Side-chain replacements in a minibinder against an FMN reductase-like protein

The target is an NADPH-dependent FMN reductase-like domain-containing protein from unclassified Candidatus Riflebacteria.

Target sequence: MKVMAVLGSPRKNGNSSILAQKFLEKAAASGAETQSFFLECMQYKGCKACGACKTGSDKCVIEDDLSEVFAEMHKSDIIVYASPNYFGDVSGQFKLFLDRTFSLLNPTFITGPQKSRLAAGKKVVFIFTQGAAEGEYAEVTAKYARLREYFEFADFHILHAGNLMGDVSAKDRPELLLKAEKLAEQLTKR

Starting binder sequence: MTVEELVRIAYEVLPEFVSEDEVEEIEIVDETKNQHVVRVRFKDGRFAVIQFKVKRDEDGNPVLRVRLFQEVDGKPNKITKIIKLQ

Predicted structure:
């Protein structure tokens, strides 16, 4: 079993990164092979709207550090997306990555029964962290839950963590760490 | 190599798919040390994407891989040429 994380925080020790790391640690303790990608330290561009992935290429023709991320998405059983809430949305780092995943959709993704180039059975965990109260910004997580349909993921779980204002760290919120661990335990069971 | 030099190579090795007299505009999509990607818009409204990448062959000699991506009769099409850089 392979588990990967895409870390959208500009900080390696940001709250979304901490929760993603806890998820990975629990998955590894359950025997999973794990890998993470800290986008802020990677060299990549957003989608250039060139059209190649819909006109002859089965992958993005821009070869940069995201090429490895996409290759590992093909190989992984569980994908963790992690981002802080910046201005009511995911981080810019994460959004640039996400736009490039358009190349993982088949040209017929609107009409066809097979929309995704990714293998069936993949599961996603979306970790979204914010200073605001946990009840706020639910429209953002609902928006990104639609990725399940586009990519035909078997499962899409949301860990929406709030009340992380100022110097409050996810490290000091044992209930959030436990939620991440329980999701990892649940998703790595066969 | 410059984008201009690379595009001239494409005209030479892929003349059935891209020719200078049919090209209206060329946009640079990506430009790095070992890779260039261009989007070519034709006068008739079609487009193609051409990827140029420097690689090594089995003997370690540098080669240029030219890949053209396009739609032909409503279907995706990919064409690859390898050119020795000696």
């Amino acid at each position: 079993m392979k588990v990967m994380a895409v870390l959208g925080s500009p900080r390696k020790n940001g709250n979304s990164s901490i929760l993603a790391q806890k998820f990975l640690e629990k998955a590894a303790a359950s025997g999973a092979e794990t890998q993470s990608f800290f986008l802020e330290c990677m060299q990549y561009k957003g989608c250039k709207a060139c059209g190649a992935c819909k006109t002859g290429s089965d992958k993005c023709v821009i070869e940069d550090d995201l090429s490895e991320v996409f290759a590992e998405m093909h190989k992984s059983d569980i994908i963790v997306y992690a981002s802080p809430n910046y201005f009511g949305d995911v981080s810019g780092q994460f959004k640039l990555f996400l736009d490039r995943t358009f190349s993982l959709l088949n040209p017929t993704f609107i009409t066809g029964p097979q929309k995704s180039r990714l293998a069936a059975g993949k599961k996603v965990v979306f970790i979204f962290t914010q200073g605001a109260a946990e009840g706020e910004y639910a429209e953002v997580t609902a928006k990104y839950a639609r990725l399940r349909e586009y990519f035909e993921f078997a499962d899409f779980h949301i860990l929406h963590a709030g009340n992380l204002m100022g110097d409050v760290s996810a490290k000091d919120r044992p209930e959030l760490l436990l939620k991440a661990e329980k999701l990892a335990e649940q998703l790595t069971k066969r | 190599m410059t984008v201009e030099e690379l595009v001239r190579i494409a005209y030479e090795v892929l003349p059935e798919f891209v020719s200078e007299d049919e090209v209206e505009e060329i946009e640079i999509v990506d430009e790095t040390k070992n890779q260039h990607v261009v989007r070519v818009r034709f006068k008739d409204g079609r487009f193609a994407v051409i990827q140029f990448k420097v690689k090594r062959d089995e003997d370690g000699n540098p080669v240029l891989r030219v890949r053209l991506f396009q739609e032909v009769d409503g279907k995706p099409n990919k064409i690859t040429k390898i050119i020795k850089l000696q």

All structures and binding effects described here are computed, not measured.

The first candidate changes the starting binder, the initial template, from D to A at position 30, Q to H at 51 and E to Q at 71. It is predicted to bind more weakly. A30 cannot keep the salt bridge to target K45, and H51 gives up hydrogen bonds to target E63 and the V61 backbone. These losses probably outweigh a new hydrogen bond from Q71 to the backbone of target K54.

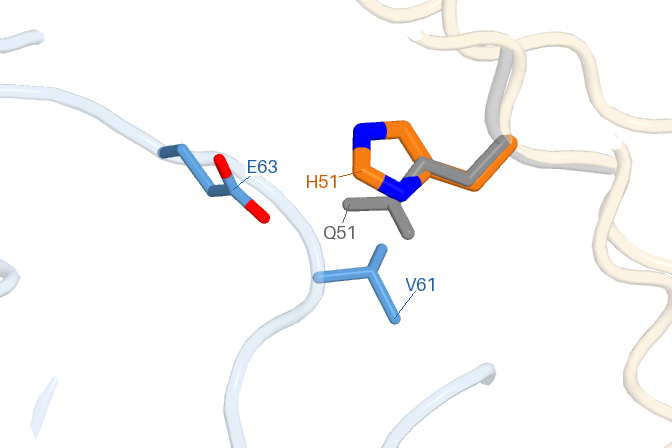
Q to H at position 51 near target V61 and E63, with the old side chain gray, the new one orange and target residues blue. Each close-up shows one of several predicted models, with close polar atoms joined by dashes; some don't hold up in repeat predictions, and the text doesn't count them.

Replacing V with F at position 29, F with S at 47 and F with S at 69 is expected to hurt. In the template, F47 rests on target G51 and T55, while F69 covers target A52, G56, S57 and V61. Of these contacts, the small serines keep only G56, and F29 loses target I62. Reduced nonpolar packing is a likely cause.

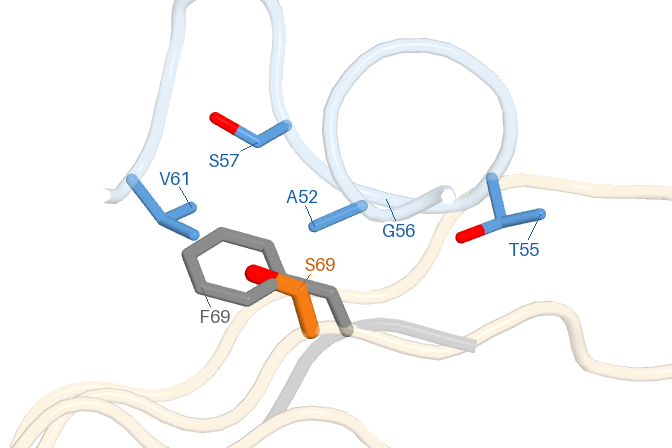
F to S at position 69, with target A52, T55, G56, S57 and V61.

The next candidate carries Q to I at position 35, Q to W at 51 and K to Y at 53, and is predicted to be severely damaging. No reliable bound arrangement emerges. All three original side chains meet target E63, so exchanging them for largely nonpolar ones may leave that carboxylate poorly compensated.

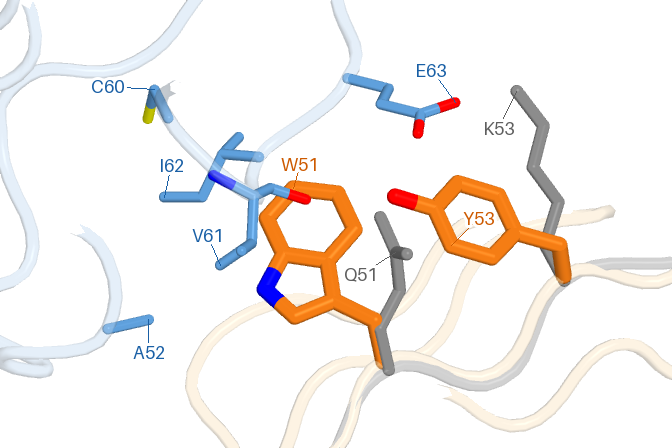
Q to W at position 51 and K to Y at 53, overlaid on the template's pose near target V61, I62 and E63.

With Q to K at position 51 alone, the binder is predicted to bind more tightly. This strand residue keeps its hydrogen bond to the backbone of target V61, now packs against that residue, and turns its hydrogen bond with target E63 into a salt bridge. Binder R65 loses its own salt bridge to E63, suggesting that the lysine is the better placed partner. This candidate becomes the template.

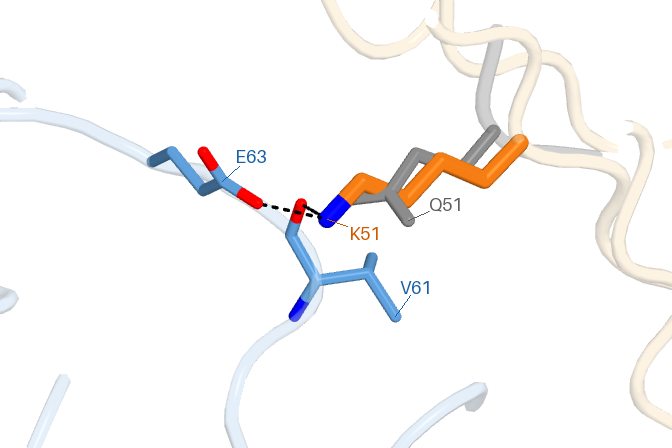
Q to K at position 51, with target V61 and E63.

Together, E to Q at position 16, V to I at 37 and F to W at 47 are expected to help, and all are carried forward. The larger I37 reaches target I62 as well as V61, while W47 maintains the packing on target G51 and T55. Binder Q35 gains a hydrogen bond to the backbone of target E63. Helix position 16 makes no stable contact with either side chain. Fuller packing may explain the gain, but the contributions cannot be separated.

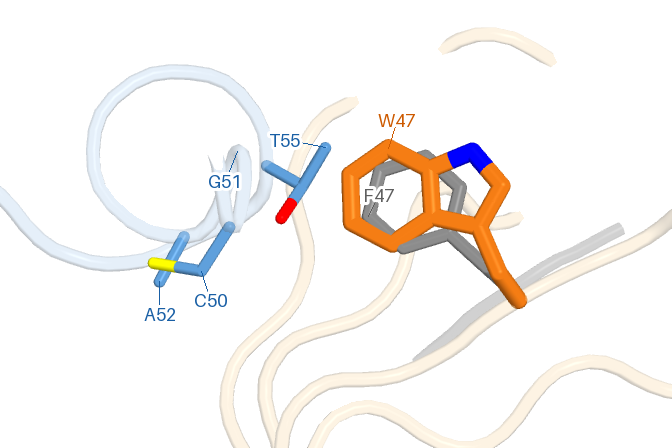
F to W at position 47, with target C50, G51, A52 and T55.

Much weaker binding is predicted for Q to W at position 70, P to S at 76 and K to E at 78. Position 70 loses its backbone hydrogen bond with target T55. S76 gains one to the T55 backbone but leaves target P107, on which the proline packed, and binder V29 loses target I62. Position 78 only grazes target G56 with either charge. A disturbed fit around T55 is a plausible cause.

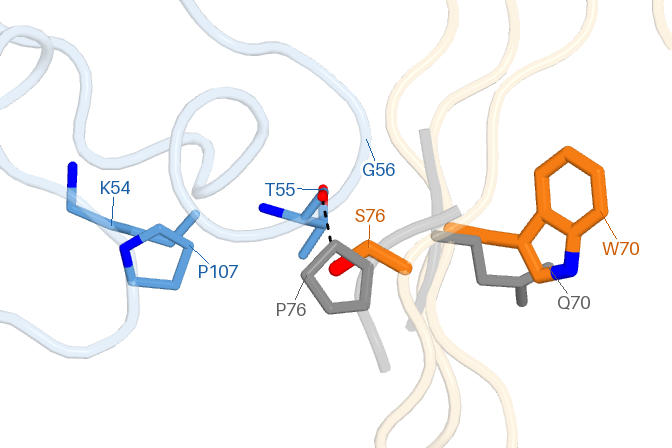
P to S at position 76 and Q to W at 70, with target K54, T55, G56 and P107.

The single replacement of Q with T at position 70 is expected to hurt. Its own backbone hydrogen bond with target T55 survives, but the one from binder N77, on the neighboring strand, disappears. The branched threonine may shift how these strands meet the target.

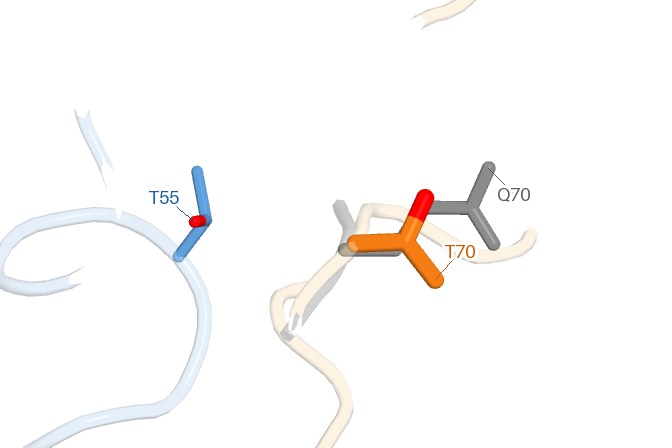
Q to T at position 70 beside target T55.

A candidate with V to I at position 29, F to Q at 69 and E to L at 71 is predicted to bind far more weakly. Its placement on the target is too uncertain to assign contacts. Loss of the broadly packed F69 ring is a reasonable suspect, as it was with serine there, although neither candidate isolates it.

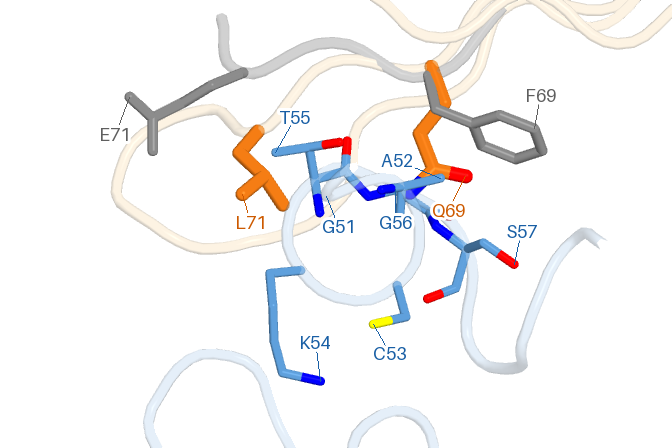
F to Q at position 69 and E to L at 71, overlaid on the template's pose near target A52, T55, G56 and S57.

Changing K to L at position 78 is predicted to be damaging. Both side chains only brush target G56, so the contacts do not explain the result.

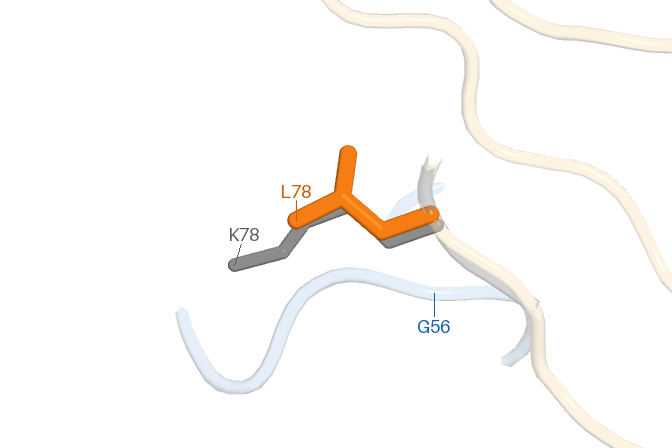
K to L at position 78 beside target G56.

The combination of N to K at position 34, R to K at 39 and E to L at 71 is predicted to be advantageous and becomes the template. L71 packs on target T55, which the glutamate hardly reached. K39 keeps the hydrogen bond to the backbone of target C50, though not the arginine's packing, and K34, in a loop, comes just within reach of target E63. Added nonpolar contact and positive charge may both contribute. The leucine was also in the earlier candidate with Q69, which suggests that the trouble there lay in the accompanying replacements.

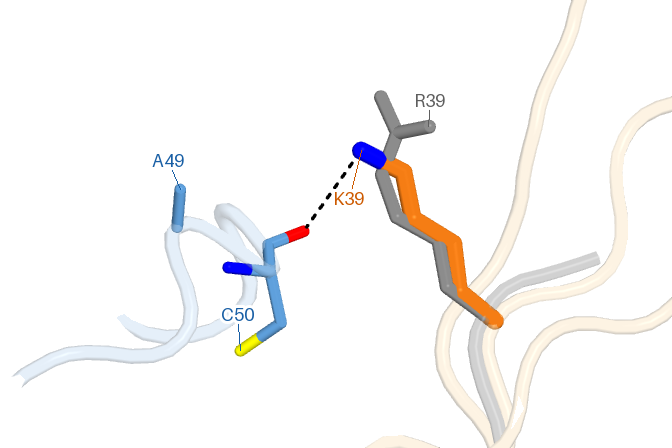
R to K at position 39, with target A49 and C50.

Replacing V with F at position 49, K with S at 53 and F with M at 69 is expected to hurt considerably. S53 loses the salt bridge to target E63, although binder K55 forms one instead, and M69 no longer covers target A52 or S57. F49 adds contact with target G51 while binder W47 loses it, which suggests crowding. The backbone bond between binder Q70 and target T55 also breaks.

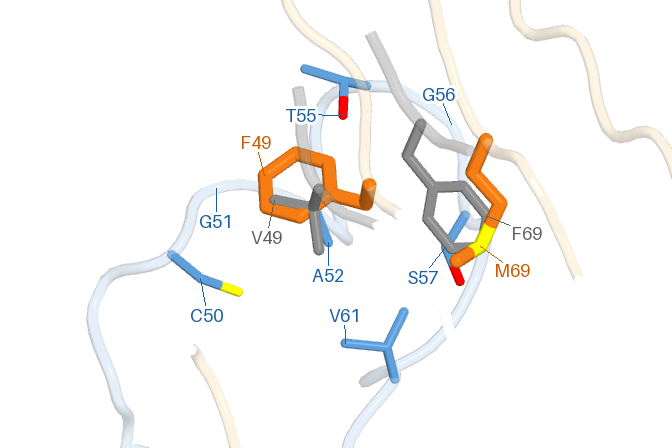
F to M at position 69 and V to F at 49, with target C50, G51, A52, T55, G56, S57 and V61.

For I to M at position 37, K to H at 51 and N to T at 77, the prediction is much weaker binding. H51 still packs on target V61 but loses the hydrogen bond to it and the salt bridge to target E63. Binder R65 and R67 pair with E63 instead, and M37 reaches target C50, apparently without compensating. T77 keeps its backbone bond to target T55, but binder Q70 does not, and binder V29 and D30 both leave target I62.

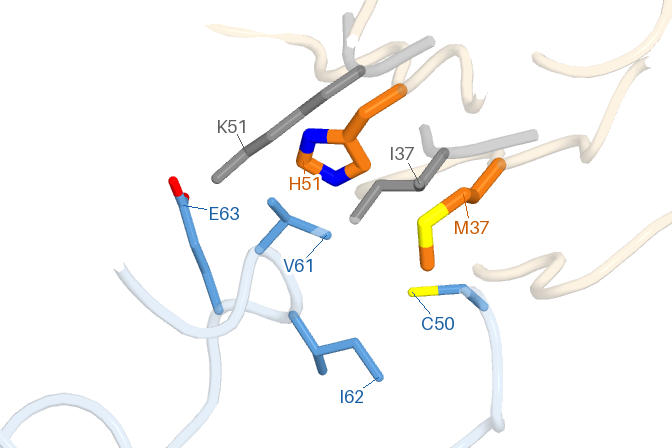
I to M at position 37 and K to H at 51, with target C50, V61, I62 and E63.

Another candidate, with D to F at position 30, R to P at 65 and P to E at 76, is predicted to be highly damaging. No dependable complex is obtained. Phenylalanine cannot form a salt bridge with target K45, proline may distort the strand at 65, and glutamate is unlikely to mimic the packing of P76 on target T55 and P107.

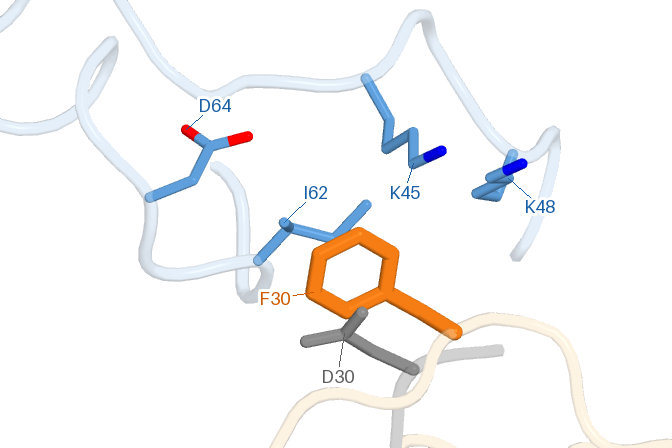
D to F at position 30, with target K45, K48, I62 and D64.

Weaker binding is predicted with K to Q at position 39, R to K at 65 and Q to M at 70. Q39 still bonds to the backbone of target C50 and M70 to that of T55, while position 65 loses only a marginal contact with target E63. These contacts offer little explanation.

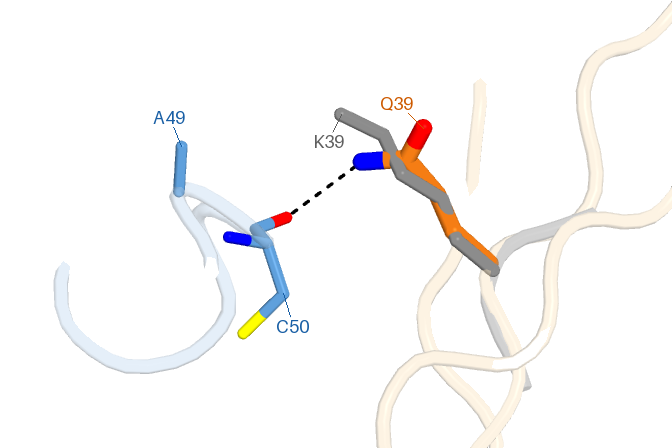
K to Q at position 39, with target A49 and C50.

Replacing P with Y at position 76 is expected to hurt. The tyrosine adds target G56 to the proline's contacts with T55 and P107, but binder L71 loses its packing on T55 and binder N77 its backbone bond there. The bulkier ring appears to gain contact at its neighbors' expense.

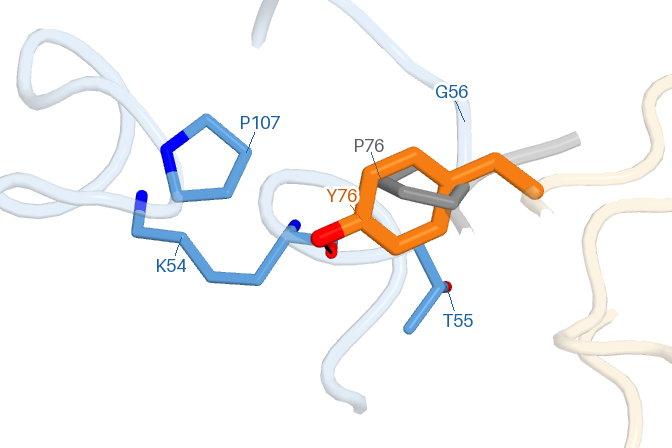
P to Y at position 76, with target K54, T55, G56 and P107.

The best design is the last template, which carries Q16, K34, I37, K39, W47, K51 and L71. It is predicted to bind much more tightly than the starting binder, with a confidently modelled interface.

Final binder sequence: MTVEELVRIAYEVLPQFVSEDEVEEIEIVDETKKQHIVKVRFKDGRWAVIKFKVKRDEDGNPVLRVRLFQLVDGKPNKITKIIKLQ

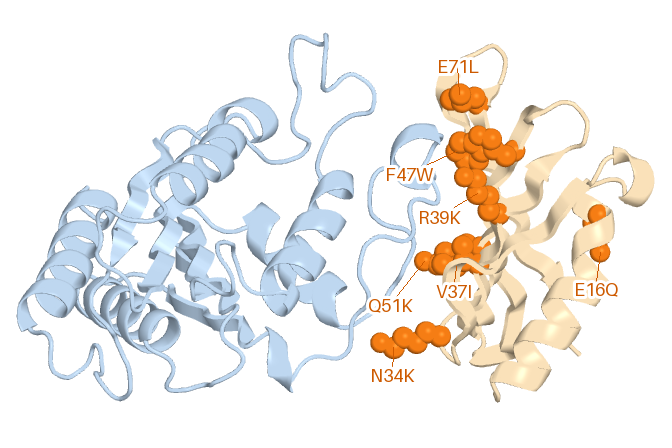
The final complex, with the target pale blue, the binder pale orange and side chains that differ from the start as orange spheres.

Against this target, the predictions favor positive charge near its E63, supplied by binder K51 and K53, and an acidic binder residue at 30 facing its K45. Lysine at 51 is the only gain traced to a single replacement. They also favor nonpolar packing along target C50 to I62: aromatic rings at binder positions 47 and 69, and aliphatic side chains at 29, 37, 49 and 71. Hydrogen bonds to the target backbone complete the interface, from binder K39 to C50 and from the backbones of binder Q70 and N77 to T55, with binder P76 packed alongside. Replacements at binder positions 70, 76 and 78 are best avoided, as, on the evidence of combined replacements, are histidine or tryptophan at 51 and the loss of F69, K53 or D30.